Side-chain recognition between a minibinder and an Arcanobacterium EIIB protein

The starting design was a 92-residue minibinder set against a PTS EIIB type-1 domain-containing protein from Arcanobacterium, possibly a single domain of it. None of the binders described here was made or assayed, and all structures and effects on binding are predictions.

Target sequence: MAQAHEELTASSIITACGGLDNLAKVDGAISRIEISVHNIAALDIVRLRAMALSLVIQHNKIQLILGAQAQPLLQELALIVNTEPDD

Starting binder sequence: SDLKNLSPAEKRRFRRQMIELLKWELEVALKAGIISKEQKEKYIRALDKGDNESARKLKKDMEKILKTKELSPEKRQQVENFIENLEYVLAV

Structure prediction before any mutation:
């Protein structure tokens, strides 16, 4: 596996989800981030899995299980995505 | 829920990536002691075959592991997540 340097950042999550325009909503819980996307086929699923302890995909929603890192990333992603600067 | 909205090319890309995800999870399951090397090889062959019958048999094997093997809560969740992802592949 040549993915040892895959950083878990808001930017890398957005890119692996197909870019900011593909993110419809970000929610979460204590240990996970839930991302709803417009086009599920735009996901880079293997990259997302490499960032997370586990990954579940259901419909247009993904769950990234991240443990303690979930909350700070969720706060950052929610500010970027849920403020709706472009509809 | 809206896999129907994907083009044929998009469905193929999505299915291919989900298969790679499932293969990743089988390697993790081997390292965690949930499955044997022989089981992993059998399950990889099932995923490589790629038809719904092979995937359904794989799902039943994973369900049997949940029913018969003593697993920590974390390992149990890992198998349940595998099954959930596999069910989504079958829906495509």
């Amino acid at each position: 596996m040549a993915q040892a340097h895959e950083e878990l950042t808001a930017s890398s999550i957005i890119t692996a989800c197909g870019g900011l325009d593909n993110l419809a909503k970000v929610d979460g819980a204590i240990s996970r981030i839930e991302i709803s996307v417009h086009n599920i086929a735009a996901l880079d699923i293997v990259r997302l899995r490499a960032m997370a302890l586990s990954l579940v995909i259901q419909h247009n929603k993904i769950q990234l299980i991240l443990g303690a890192q979930a909350q700070p990333l969720l706060q950052e992603l929610a500010l970027i995505v849920n403020t709706e600067p472009d509809d | 829920s809206d896999l129907k909205n994907l083009s044929p090319a998009e469905k193929r890309r999505f299915r291919r990536q989900m298969i790679e995800l499932l293969k990743w999870e089988l390697e993790v399951a081997l390292k965690a002691g949930i499955i044997s090397k022989e089981q992993k090889e059998k399950y990889i062959r099932a995923l490589d075959k790629g038809d719904n019958e092979s995937a359904r048999k794989l799902k039943k094997d994973m369900e049997k592991i949940l029913k018969t093997k003593e697993l920590s809560p974390e390992k149990r969740q890992q198998v349940e997540n595998f099954i959930e992802n596999l069910e989504y592949v079958l829906a495509v």

The binder met the target mainly through helices 1 and 4. Helix 1 ran from the target's I40 and A41, past I45, to R49 and A50, laying F14, M18 and L21 on a largely hydrophobic surface. Helix 4 crossed the target strand from S54 to Q58 and reached the loop residue H59. Each step altered the best design so far, called the reference, and was compared with it.

1. E25D, in binder helix 1, scored above the starting design and became the reference. Glutamate had packed against target R49 and formed a salt bridge with it; aspartate kept only the salt bridge. Nearby, binder W24 exchanged a contact with target V46 for one with Q3. The shorter acid may have held the charge pair with less flexibility to lose.

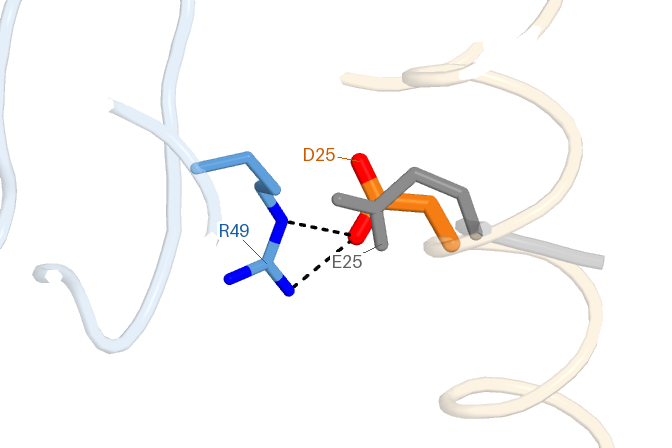
E25D beside target R49, with the old side chain in gray, the new one in orange and the target in blue. Throughout, dashed lines are the polar contacts of just the one model drawn; the description keeps to bonds found in a majority of the models.

2. N85R, in binder helix 4, sent computed binding sharply down. Asparagine had hydrogen-bonded to the backbone of target L55 and I57. Arginine reached only L55, and binder N81 stopped packing on target V56. A short amide can both donate and accept hydrogen bonds along a strand edge, a pairing that the long, donor-only arginine probably could not reproduce.

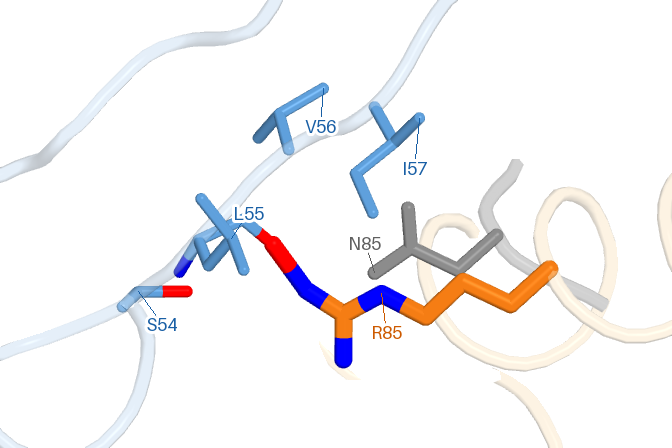
N85R beside target S54, L55, V56 and I57.

3. With L21F, in helix 1, the design scored below the reference. Phenylalanine touched target I45, R49 and L55 just as leucine had, although binder W24 lost its contact with target Q3. The contacts offered little explanation; the rigid ring may simply have fitted the space less well.

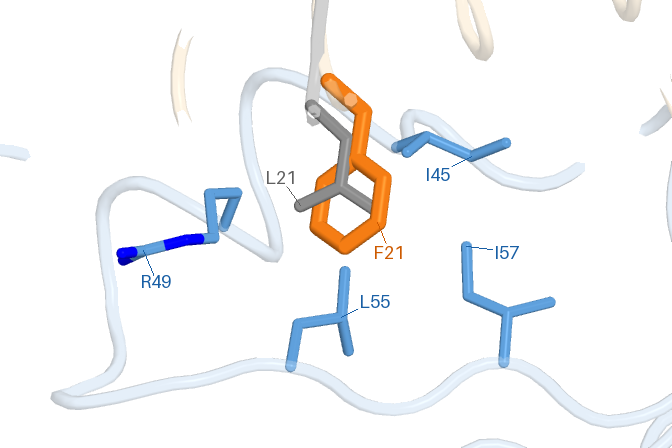
L21F among target I45, R49, L55 and I57.

4. N85G lowered computed binding. With no side chain, position 85 lost its hydrogen bonds to the backbone of target L55 and I57 and made no lasting contact. Binder Y88 also stopped packing on target H59, and W24 on Q3. The missing bonds were the likely cost, perhaps compounded by glycine's tendency to loosen a helix.

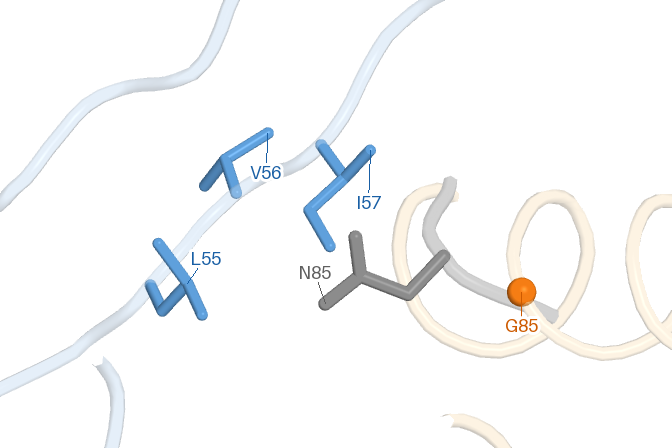
N85G opposite target L55, V56 and I57.

5. Q17A, in helix 1, scored below the reference. Glutamine had packed on target I45 while hydrogen-bonding to the backbone of L43 and I45. Alanine preserved only the packing, and the contact between binder W24 and target Q3 lapsed. This suggested that the amide mattered, supplying partners for backbone groups that a methyl group could not satisfy.

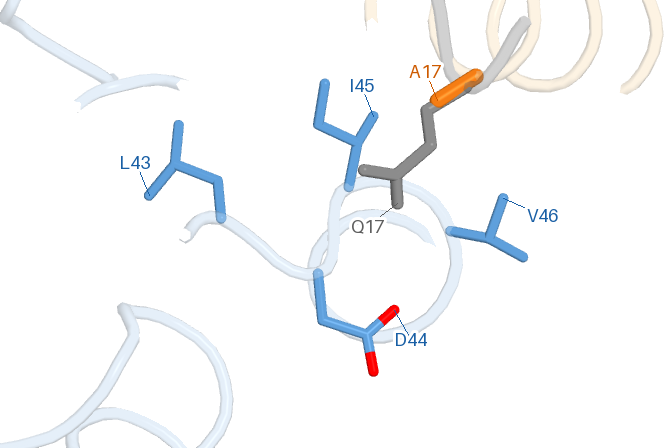
Q17A near target L43, D44, I45 and V46.

6. After D25F, computed binding fell steeply. Aspartate had paired with target R49, but the variant could not be placed reliably on the target, so its contacts were unknown. Replacing a small acid with a large neutral ring presumably left the arginine without its countercharge and may also have crowded the site.

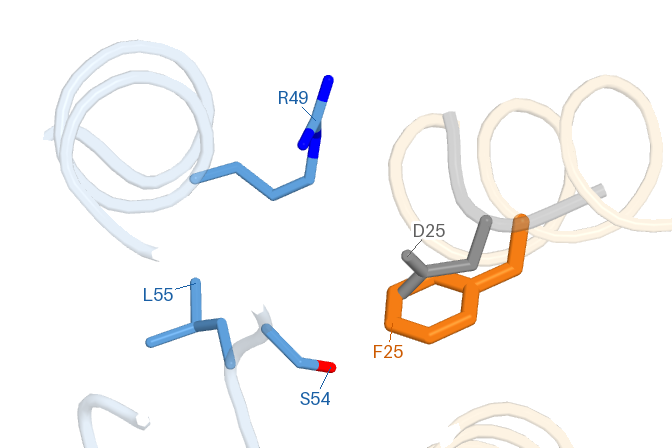
D25F with target R49, S54 and L55.

7. L21R scored far below the reference. Leucine had nestled against target I45, R49 and L55, whereas the arginine variant gave no dependable binding arrangement. A positive charge among hydrophobic side chains, and next to the target's own arginine, would be expected to be costly.

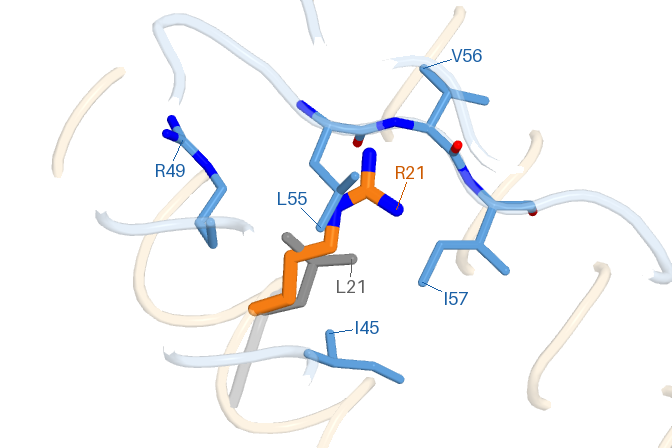
L21R, with the variant laid onto the earlier design's pose, among target I45, R49, L55, V56 and I57.

8. N85F brought computed binding a long way down. Phenylalanine packed on target I57 but could not replace asparagine's hydrogen bonds to the backbone of L55 and I57. Binder Y88 picked up a bond to the I57 backbone and lost its packing on target H59. These new contacts apparently made poor compensation for a bulky, nonpolar group against the strand edge.

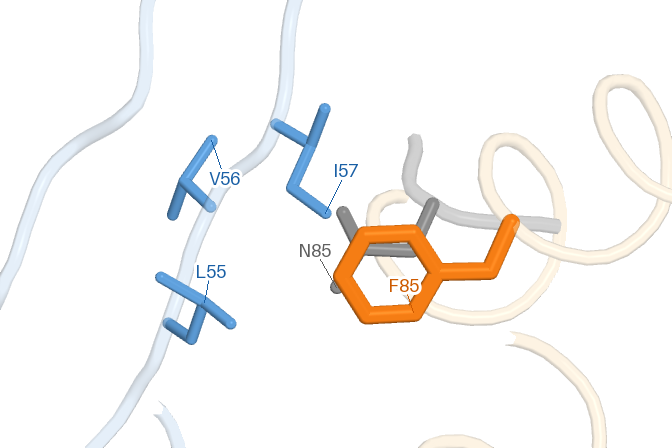
N85F against target L55, V56 and I57.

9. E10K, early in helix 1, scored about level with the reference and was not kept. Glutamate had rested against target A41, while lysine made no persistent contact, and binder W24 lost touch with target Q3. That even a charge reversal made so little difference suggested a peripheral position.

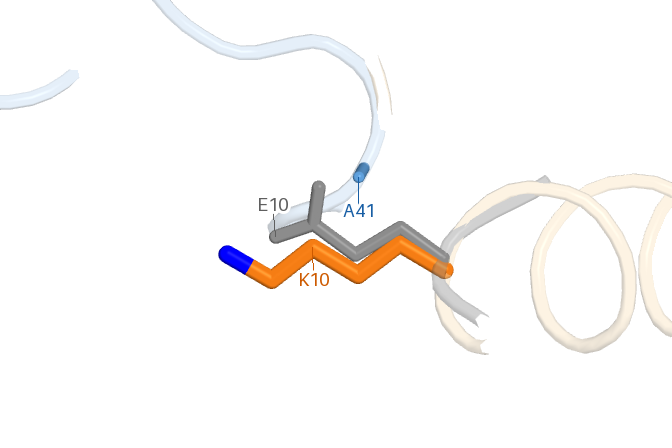
E10K near target A41.

10. M18D, in helix 1, scored far below the reference. Methionine had packed between target I45 and I57, and with aspartate there the complex could no longer be modelled with confidence. Burying a carboxylate against isoleucines would strip it of water without offering a polar partner, a plausible cause of the drop.

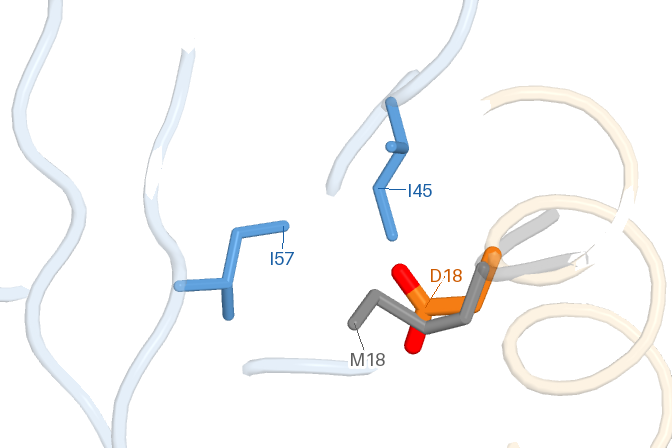
M18D, with the variant laid onto the earlier design's pose, beside target I45 and I57.

11. E84V, in helix 4, raised computed binding and was carried forward alongside E25D. In the reference, glutamate had only packed on target V56; valine packed on both V56 and Q58. At the other end of the binder, L6 lost contact with target A41. A compact hydrophobic group probably covered this face of the strand better than a flexible acid.

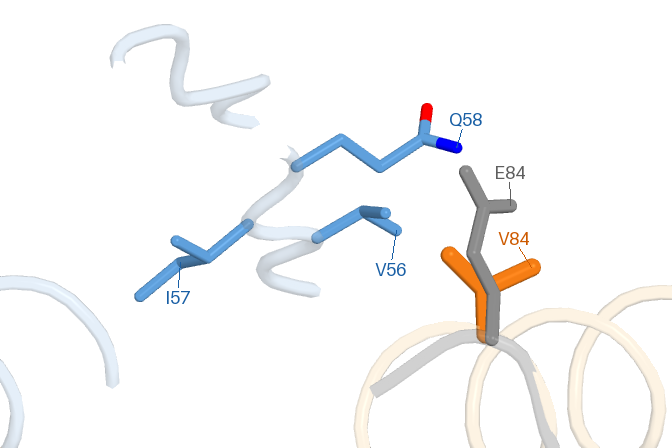
E84V against target V56, I57 and Q58.

12. N85Y scored below the reference. Tyrosine hydrogen-bonded to the backbone of target L55 and I57, as asparagine had, and added packing on I57. Around it, however, binder L21 lost target L55, N81 lost V56, L6 shifted from I40 to A41, and Q17 gained D44. The retained bonds may explain why it fared better than phenylalanine or arginine, while its bulk seemed to disturb the surrounding fit.

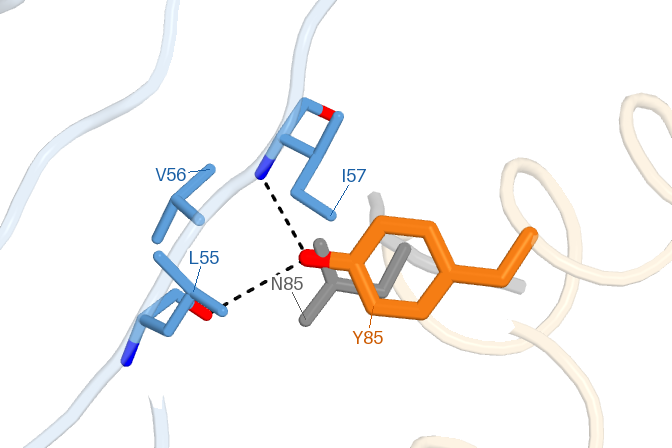
N85Y beside target L55, V56 and I57.

13. With Y88Q, near the end of helix 4, computed binding went up, and the change joined E25D and E84V in the reference. Tyrosine had packed on target I40, I57, Q58 and H59 and hydrogen-bonded to the H59 backbone. Glutamine kept that bond and the packing on I57 and Q58, while binder L6 regained target A41. Lost packing did not explain a gain, but the slimmer side chain may have reached the backbone more comfortably.

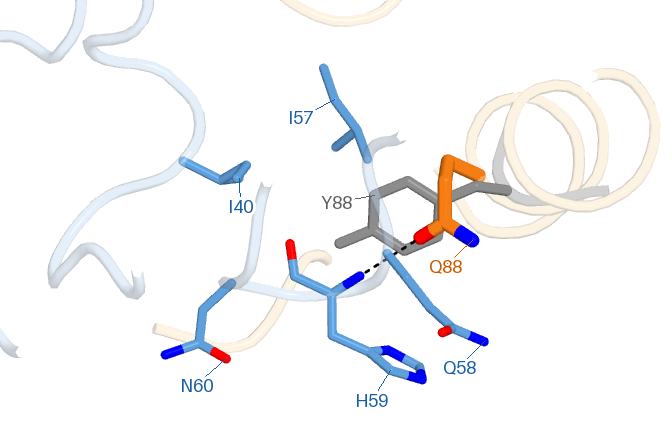
Y88Q among target I40, I57, Q58, H59 and N60.

14. E10A left computed binding essentially unchanged and was not adopted. In this reference, glutamate hydrogen-bonded to target N39 as well as packing on A41; alanine merely grazed A41. Like the lysine variant, it implied that these contacts at the rim contributed little.

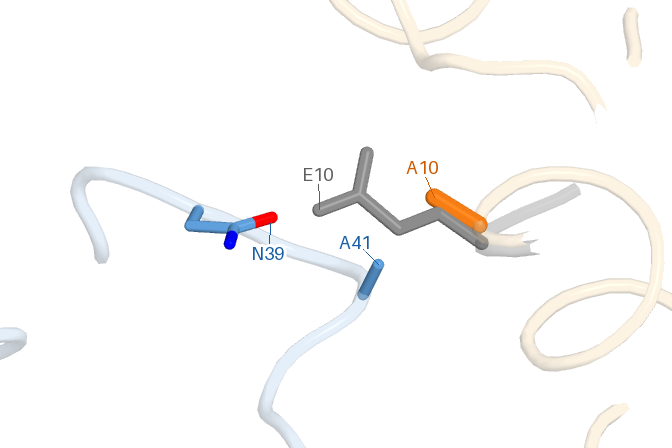
E10A near target N39 and A41.

15. R13E, in helix 1, scored about the same as the reference, which stayed in place. Arginine had hydrogen-bonded to the backbone of target A41 and L43, and glutamate made no stable contact. Binder L6 also lost target A41, and E10 its bond to N39. Such edge interactions may have been worth little because water could readily replace them.

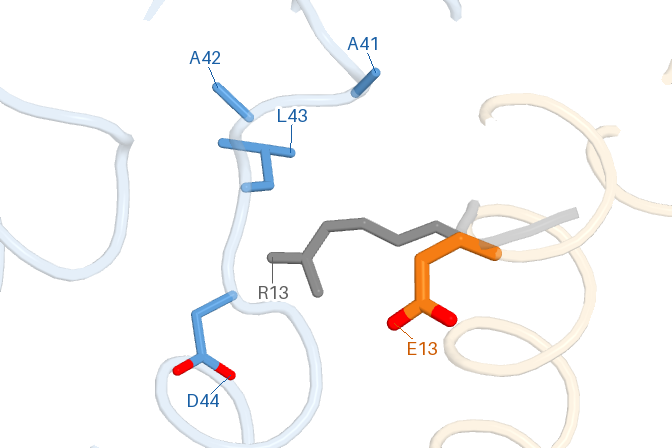
R13E near target A41, A42, L43 and D44.

16. M18Y drove computed binding far down. Methionine had packed on target I45 and I57; tyrosine gave up I45, keeping I57 and adding a hydrogen bond to its backbone. Binder F14 and Q88 both stopped packing on target I57, and E10 lost N39, although L3 gained I40. Taken with aspartate, the result suggested a site needing a pliable nonpolar chain, with a large ring displacing its neighbors.

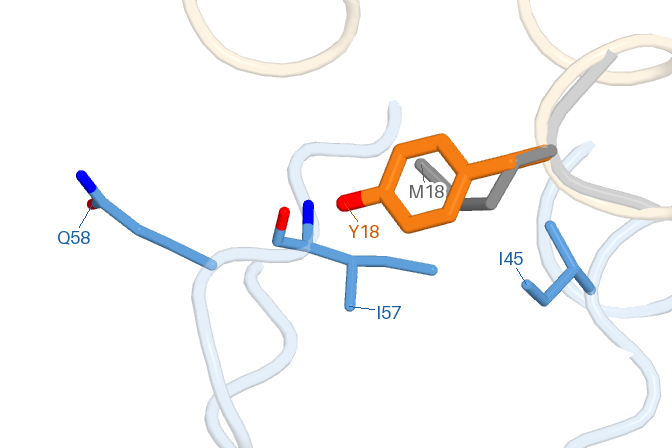
M18Y beside target I45, I57 and Q58.

17. N85F, now combined with V84 and Q88, scored far below the reference. Asparagine's bonds to the backbone of target L55 and I57 gave way to packing on V56 and I57. Binder Q88 gained a bond to the I57 backbone, but F14 and M18 lost I57 and V84 lost V56. As in step 8, the ring appeared to sacrifice the polar pairing, here also displacing established packing.

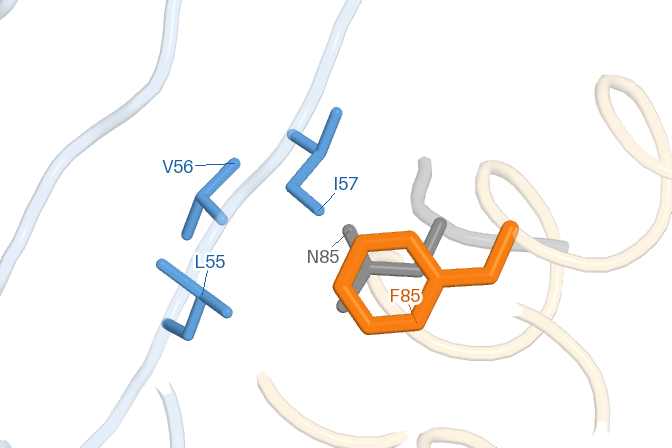
N85F against target L55, V56 and I57.

18. After R13V, computed binding held roughly steady, and arginine was retained. Valine gave up the hydrogen bonds to the backbone of target A41 and L43 and found no regular partner. With basic, acidic and hydrophobic residues scoring alike, position 13 appeared to contribute little.

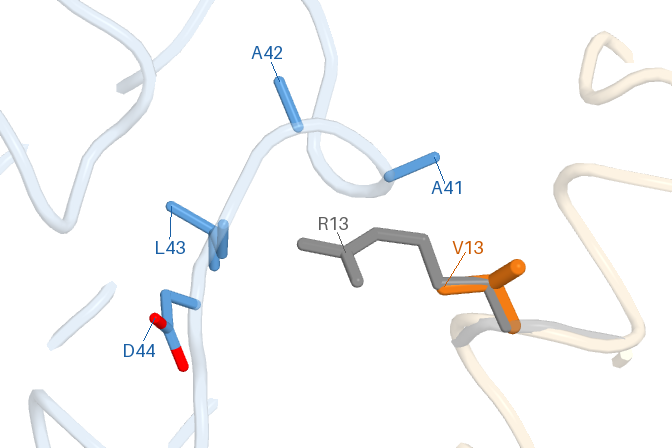
R13V near target A41, A42, L43 and D44.

19. D25Q scored below the reference. The salt bridge to target R49 disappeared, glutamine only brushed L55, and binder W24 stopped packing on target A50. Since neither neutral replacement matched aspartate, negative charge seemed to be what this position needed, with polarity alone falling short.

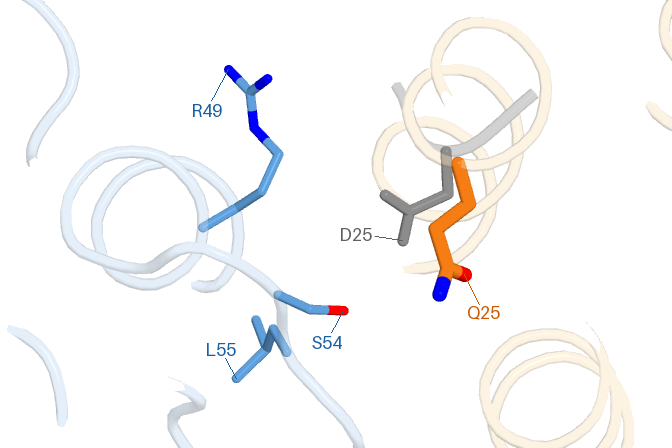
D25Q with target R49, S54 and L55.

The best design overall carried E25D, E84V and Y88Q. It scored far above the starting design, and its interface was predicted with confidence.

Final binder sequence: SDLKNLSPAEKRRFRRQMIELLKWDLEVALKAGIISKEQKEKYIRALDKGDNESARKLKKDMEKILKTKELSPEKRQQVENFIVNLEQVLAV

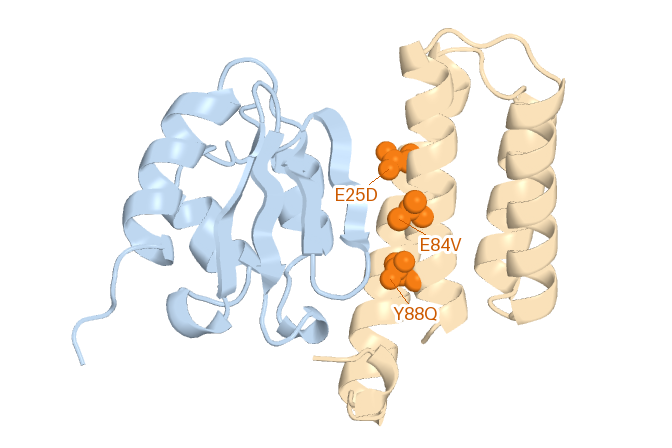
The final complex, with the target in pale blue, the binder in pale orange and the side chains that differ from the start as orange spheres.

The predictions favored a binder that covered the target's I45, L55 and I57 with nonpolar, nonaromatic side chains at positions 18 and 21, methionine and leucine being the best of those tried. Rings fared worse at both positions, and the charged residues far worse. Binder F14 and W24 also packed on the target but were never varied. Opposite target R49, the preference was for an acid at position 25, aspartate above glutamate, and over target V56 and Q58 it was for valine at position 84.

Around that packing, the predictions favored amides directed at the target's backbone: binder Q17 at L43 and I45, N85 at L55 and I57, and Q88 at H59. Removing the amide at 17 or 85, or adding bulk at 85, lowered computed binding, even when a larger residue made new contacts. Binder positions 10 and 13, at the rim near target A41, tolerated every replacement tried and appeared to be the freest to vary.